Recognition of a Mucor protein by a helical minibinder

The starting design is an 88-residue minibinder that lays its third and fourth helices against a ribosomal protein/NADH dehydrogenase domain-containing protein from Mucor.

Target sequence: MSALKSQLKGLKELRLQFCQTSPSSSGLRDFVAKNYISIKQANPELPILVREASGIEARAFARFDKGVERKVILQNASAQEIENTLAQLTKSA

Starting design: SSPAVRELEELLRRAPPRIREAVEKVLRKAGPITREIIAQDVLMAMGRKSEKELRRLARVLESTMRDQGLEPAPALDFAAWLRKKMRQ

A model of the two together, with the target as the first chain:
Amino acid sequence: MSALKSQLKGLKELRLQFCQTSPSSSGLRDFVAKNYISIKQANPELPILVREASGIEARAFARFDKGVERKVILQNASAQEIENTLAQLTKSA
Amino acid sequence: SSPAVRELEELLRRAPPRIREAVEKVLRKAGPITREIIAQDVLMAMGRKSEKELRRLARVLESTMRDQGLEPAPALDFAAWLRKKMRQ
Repeated sequence: MSALKSQLKGLKELRLQFCQTSPSSSGLRDFVAKNYISIKQANPELPILVREASGIEARAFARFDKGVERKVILQNASAQEIENTLAQLTKSA
Repeated sequence: SSPAVRELEELLRRAPPRIREAVEKVLRKAGPITREIIAQDVLMAMGRKSEKELRRLARVLESTMRDQGLEPAPALDFAAWLRKKMRQ
């Protein structure tokens, strides 16, 4: 069960950023590789912007109405921590 | 290479050269996950014949091009070309 594979009401944009090779980003890399299609299928109008860059910290941003944006750091996070954290990050108020 | 990326590369061989070269450059500079995502977005938009998904793909591709320091204009041209292919 994953809240991210349901319709994410109020969410305008999801940005996911991580290093393409580092072990510290492996949880987020693996999460994206496994779940991107399902999340996009549940949320076909949601822009999901992925950025791979050398040496960057694994992180996510959720943008909502009126310019409200939330950020979390996902460095060294496990797949379960990432799923739980992104579910909270993308939850509207 | 993944099947989706191979399908995208095959599709690009039929694209006008300027579009093909721009998108291939994005794919060469992209990390493996971004490359897979672009390929999957293209195939989903084409398979669903979805104008909304084409517009989202163009936005995603523009953002990726900007992140790579590339001109983003070809992203709209690619989406327009895909739209024509969907009608065939």

Helix 3 runs from target F18 and E52 along the target helix bearing Y36 and K40. Helix 4 covers the target's P44 to P47 loop and the following strand. All structures and outcomes here are computed by a model and remain unverified by experiment. Mutated positions always belong to the binder.

The first step changes I to N at position 37 and V to M at position 60. The isoleucine rests on target Y36 and V50, the valine on target L49. With this variant adopted, the binder is predicted to bind far more loosely. The model finds no reliable placement, so contacts cannot explain the loss.

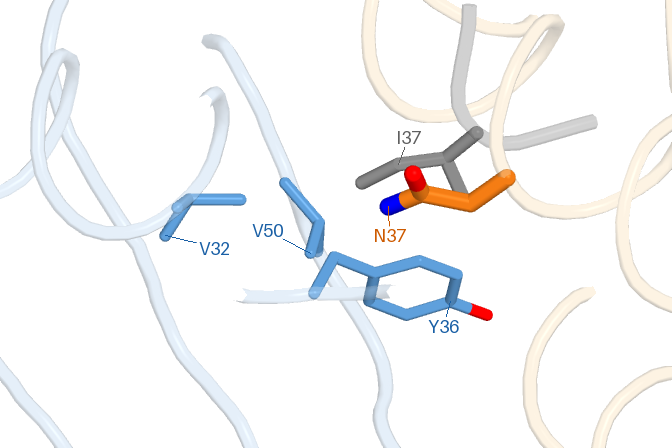
I to N at position 37 near target V32, Y36 and V50, with the old side chain gray, the new one orange and target residues blue. The close-ups each come from a single predicted structure, whose polar contacts are dashed; the discussion ignores those that don't recur across predictions.

Next come I to R at position 33, which touches target F18, R29, V32 and E52, and R to K at position 56, which grips the target loop. Predicted binding worsens. Binder R33 loses the backbone hydrogen bond to target E52, and K56 reaches only target E45. Both anchors probably weaken.

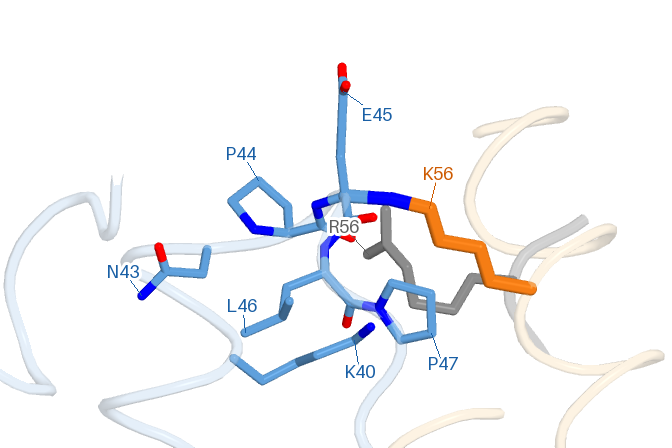
R to K at position 56, beside target K40 and P44 to P47.

Another step changes E to W at position 53, which grazes target K40 and P44, and R to Y at the loop-binding position 56. The modelled complex appears about as stable as the current lead, still the starting design. The tryptophan packs on both neighbors, perhaps offsetting the tyrosine's narrower hold on the loop and a lost salt bridge between binder D41 and target K40.

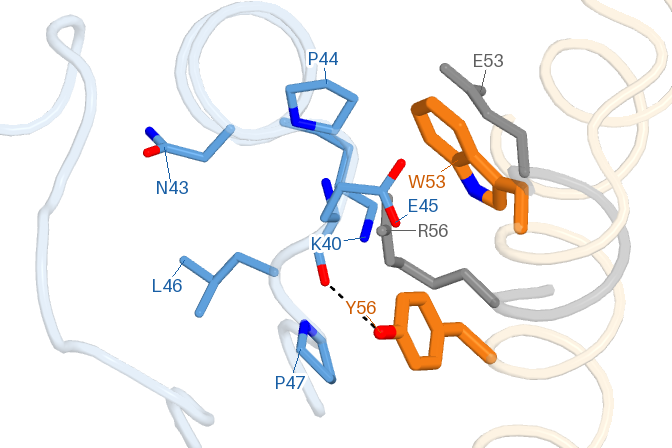
E to W at position 53 and R to Y at position 56, beside target K40 and P44 to P47.

The following step pairs I to Y at position 33, against target F18, R29 and V32, with I to T at position 37, against target Y36 and V50. The binder is predicted to bind far more tightly, and this becomes the current lead. The tyrosine trades target V32 for packing on E52, the threonine keeps both partners, and binder T34 gains a hydrogen bond to the target V50 backbone. A smaller residue at 37 may let the helix settle closer, though the mutations share the credit.

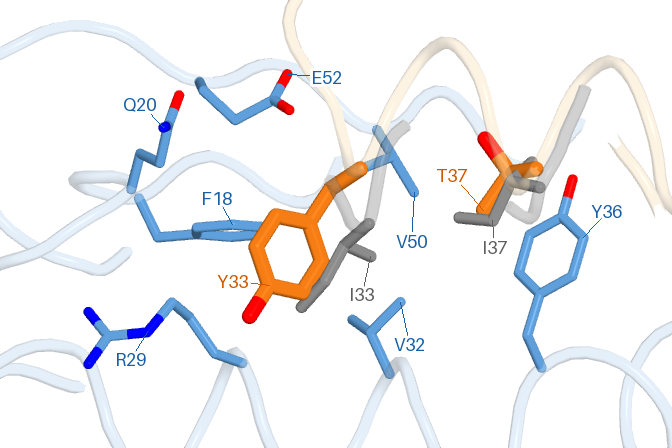
I to Y at position 33 and I to T at position 37, among target F18, R29, Y36, V50 and E52.

Binder D41 packs against and hydrogen-bonds to target Y36 and forms a salt bridge with K40, while binder M44 lies on target I37 and K40. With D to E at position 41 and M to Q at position 44, predicted binding worsens. The glutamate keeps the polar bonds and the glutamine hydrogen-bonds to target K40, but their packing on Y36 and I37 disappears, a plausible cost.

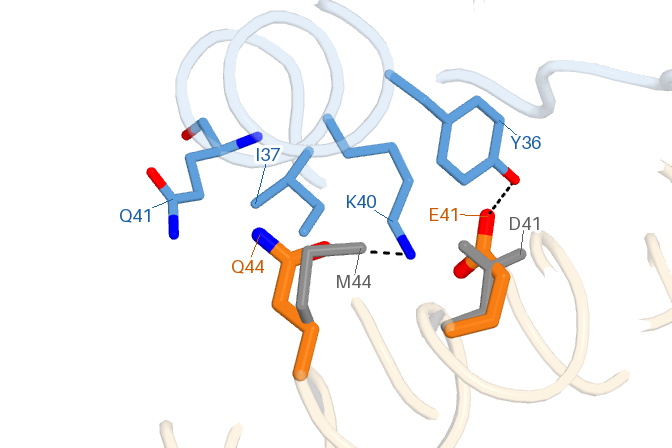
D to E at position 41 and M to Q at position 44, near target Y36, I37 and K40.

D to E at position 41, between target Y36 and K40, is then tried alone. The modelled complex appears less stable than the current lead. The polar bonds survive, but neither this residue nor binder Q40 packs on target Y36. The extra methylene seems to spoil the spacing.

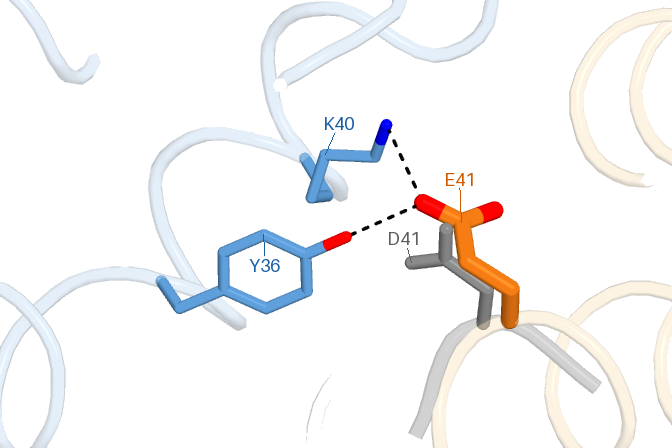
D to E at position 41, with target Y36 and K40.

Next are P to V at position 32, which brushes target E52, and M to S at position 44, which covers target I37 and K40. Predicted binding becomes far looser, and no dependable pose emerges. Serine offers little nonpolar surface, and proline may help start helix 3, but both explanations are conjecture.

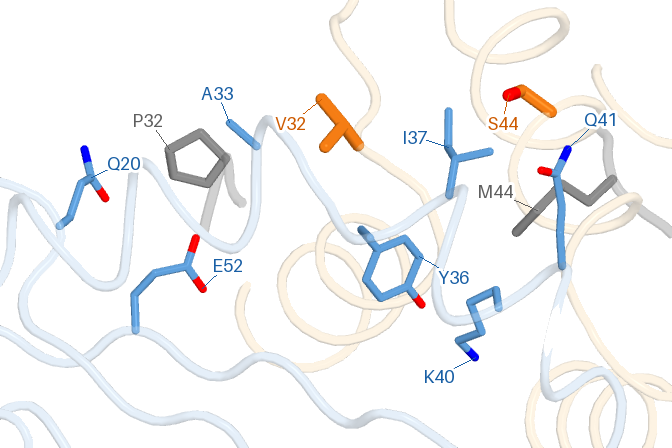
P to V at position 32 and M to S at position 44, laid onto the earlier pose near target I37, K40 and E52.

P to A at position 32, beside target E52, is combined with T to I at position 37, on target Y36 and V50. Computed binding worsens sharply. Both residues keep their neighbors, yet binder Q40 and D41 stop packing on target Y36, and binder S63 loses its hydrogen bond to target R51. The bulkier isoleucine may displace the helix.

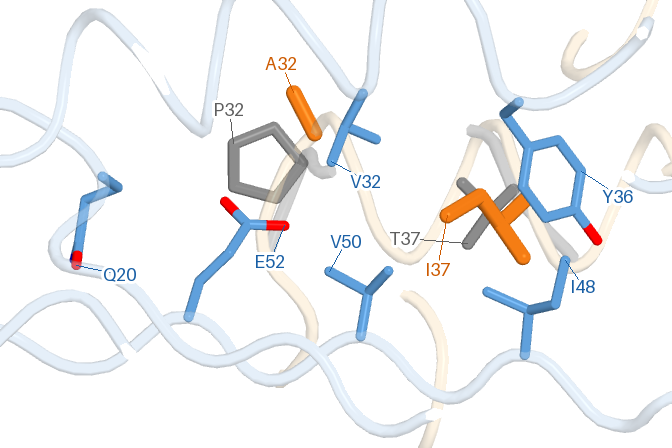
P to A at position 32 and T to I at position 37, near target Y36, V50 and E52.

T to I at position 37 returns with Q to V at position 40, where the glutamine lies on target Y36 and I37. The modelled complex appears far less stable than the current lead. Both positions keep their partners, but binder D41 loses its Y36 packing and K40 salt bridge, again suggesting crowding.

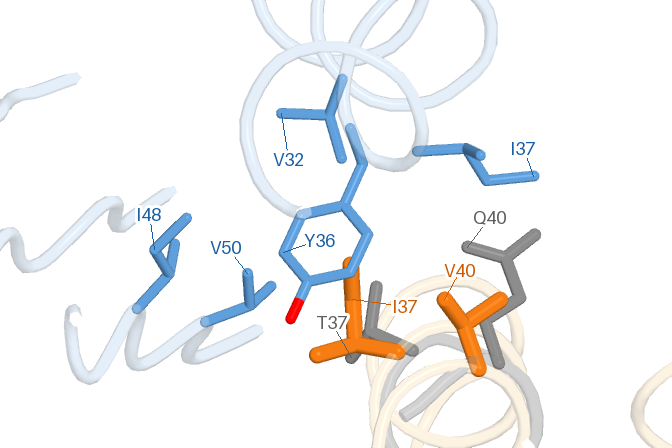
T to I at position 37 and Q to V at position 40, near target Y36, I37 and V50.

A single mutation, D to Q at position 41, removes the charge facing target K40. The binder is predicted to bind far more loosely. Glutamine still hydrogen-bonds to target Y36, but neither packs on it nor forms a salt bridge. Beside the milder loss with glutamate, this suggests that both length and charge matter.

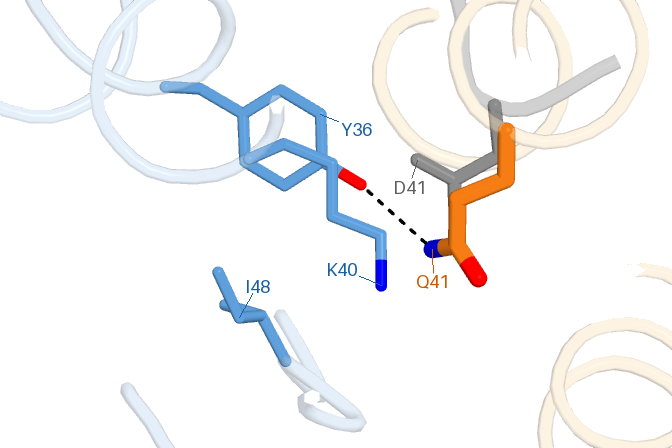
D to Q at position 41, with target Y36 and K40.

Next come Q to I at position 40, on target Y36 and I37, and K to G at position 52, which forms a salt bridge with target E45. Predicted binding roughly holds, and the current lead stays. Isoleucine keeps the packing, while glycine scarcely meets the target. That salt bridge appears dispensable, perhaps because water competes for it.

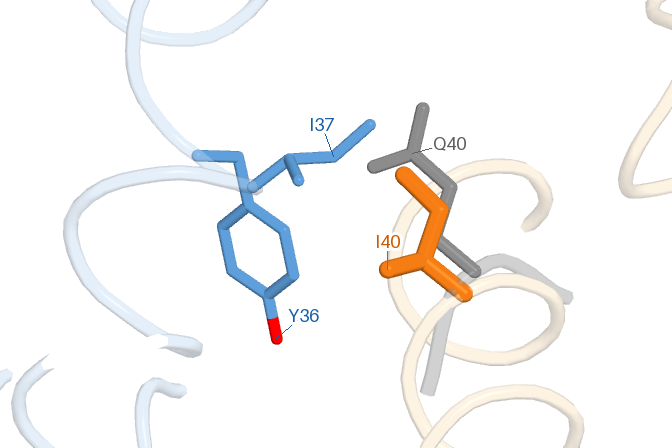
Q to I at position 40, against target Y36 and I37.

P to R at position 32 replaces the proline skimming target E52. The modelled complex appears less stable than the current lead. Arginine adds packing on target Q20 and a backbone hydrogen bond to E52, so contacts do not explain the decline. Proline's rigidity may be worth more.

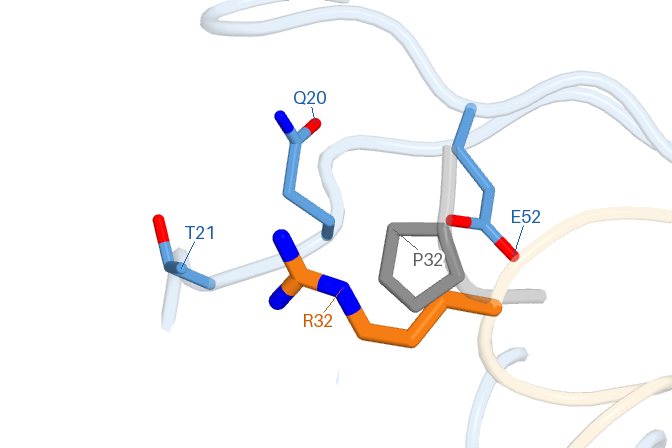
P to R at position 32, near target Q20 and E52.

T to I at position 37 is now paired with Q to K at position 40, both adjoining target Y36. Predicted binding is far looser. The isoleucine loses target V50 and the lysine loses Y36. The recurrence casts suspicion on isoleucine at 37, although it is never tested alone.

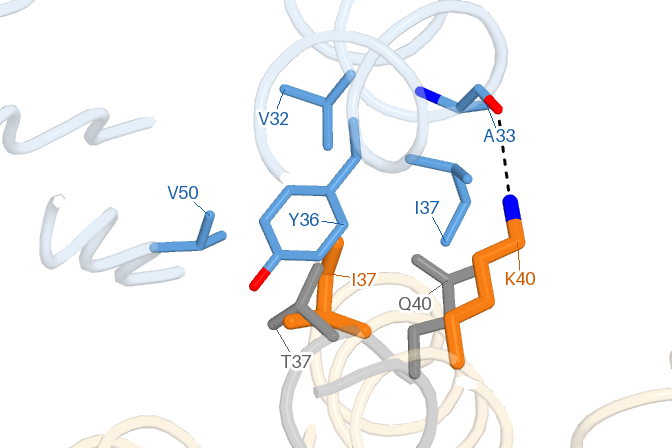
T to I at position 37 and Q to K at position 40, near target Y36, I37 and V50.

The next step changes P to I at position 32, by target E52, and Y to R at position 33, on target F18, R29 and E52. Computed binding worsens greatly, with no trustworthy pose to inspect. Arginine may be unwelcome near the positive target R29, but the proline is also gone.

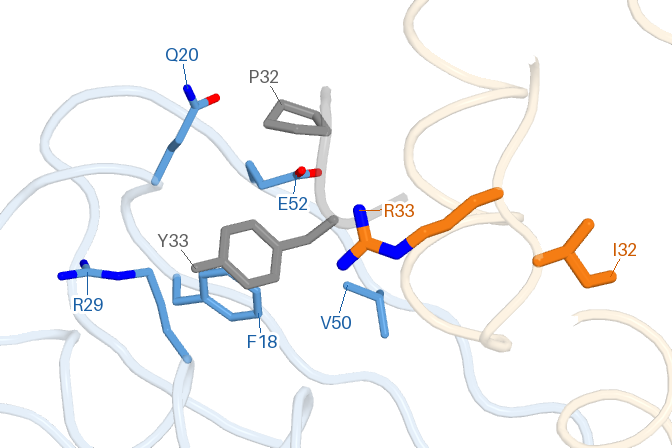
P to I at position 32 and Y to R at position 33, laid onto the earlier pose near target F18, R29 and E52.

E to T at position 53 alters a residue resting on target P44. The modelled complex appears far more stable and becomes the current lead. Threonine keeps that contact, while binder M44 reaches target Y36 and binder R48 hydrogen-bonds to the target Q41 backbone. A compact, neutral side chain probably lets its neighbors seat better.

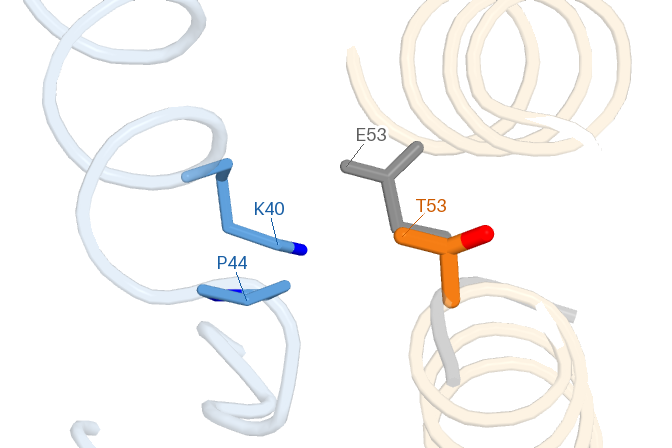
E to T at position 53, near target K40 and P44.

Binder T34 hydrogen-bonds to target V50 and E52, and binder R56 to the target backbone at K40, N43 and P44. With T to S at position 34 and R to Y at position 56, predicted binding is looser. Serine loses the side-chain bond to target E52, tyrosine merely packs on E45 and P47, and binder D41 loses its salt bridge. These polar losses probably go uncompensated.

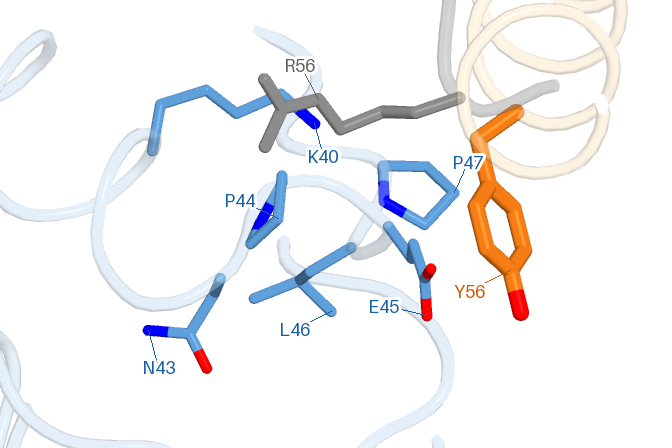
R to Y at position 56, beside target K40 and N43 to P47.

Then come T to L at position 37, on target Y36 and V50, and R to L at position 48, bonded to the target Q41 backbone. Computed binding worsens sharply. Binder L48 makes no lasting contact. L37 adds target V32, but binder T34 loses its bond to V50, and binder Q40 and M44 leave Y36, consistent with excess bulk at 37.

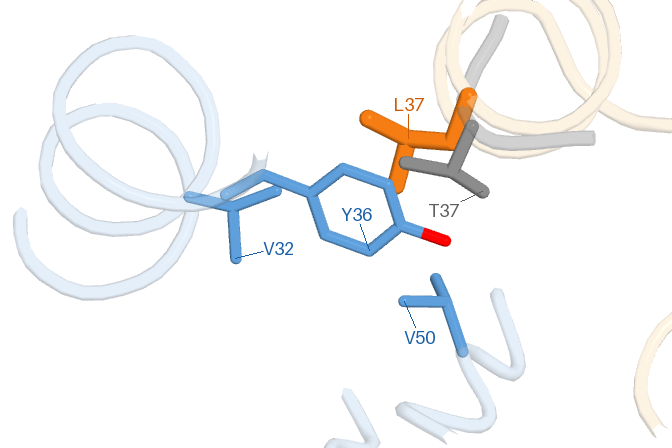
T to L at position 37, among target V32, Y36 and V50.

R to M at position 56, on the target loop, is paired with R to Y at position 59, which touches target P47 and the E45 backbone. The modelled complex appears more stable and becomes the current lead. Methionine retains most loop packing without placing a positive charge beside target K40. Tyrosine packs on target E13 and P47 and hydrogen-bonds to E13 and R63. Either change could outweigh the lost backbone bonds.

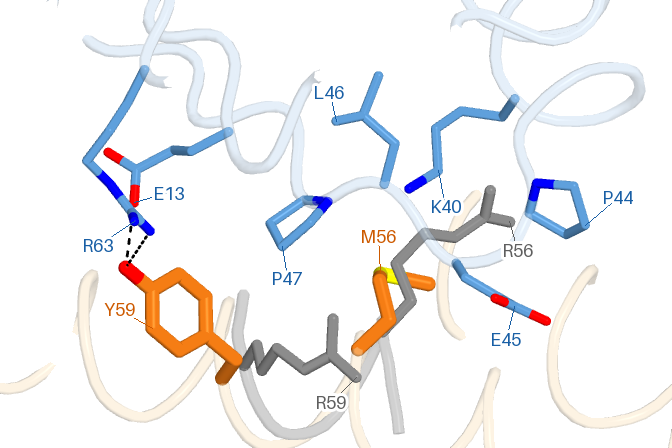
R to M at position 56 and R to Y at position 59, near target E13, K40, P47 and R63.

This design, carrying Y33, T37, T53, M56 and Y59, is the best overall, with a confidently modelled interface and far stronger predicted binding than the start.

Final design: SSPAVRELEELLRRAPPRIREAVEKVLRKAGPYTRETIAQDVLMAMGRKSEKTLRMLAYVLESTMRDQGLEPAPALDFAAWLRKKMRQ

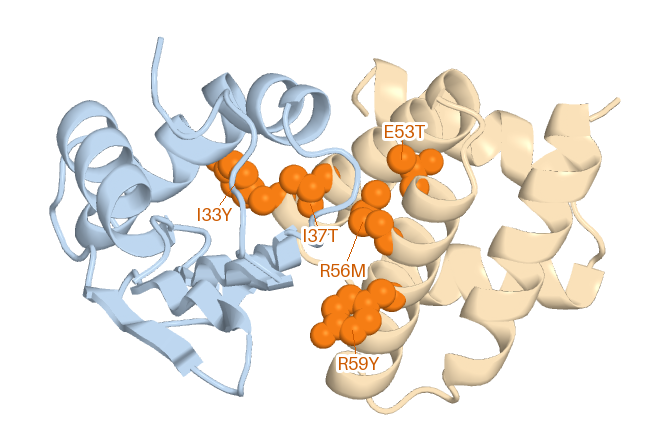
The final complex, with the target pale blue, the binder pale orange and side chains that differ from the start as orange spheres.

On helix 3, the predictions favor proline at 32, tyrosine at 33 against target F18 and R29, and threonine at 34 bonding to target V50 and E52. Around target Y36 and K40, they favor a small threonine at 37, a short acidic aspartate at 41 and methionine at 44. On helix 4, they favor compact threonine at 53 against target P44, with methionine at 56 and tyrosine at 59 together covering the loop and reaching target E13. Positions 40 and 52 appear more forgiving. The predictions argue most clearly against replacing P32 or lengthening or neutralizing D41 and, from paired mutations only, against arginine at 33 and larger side chains at 37.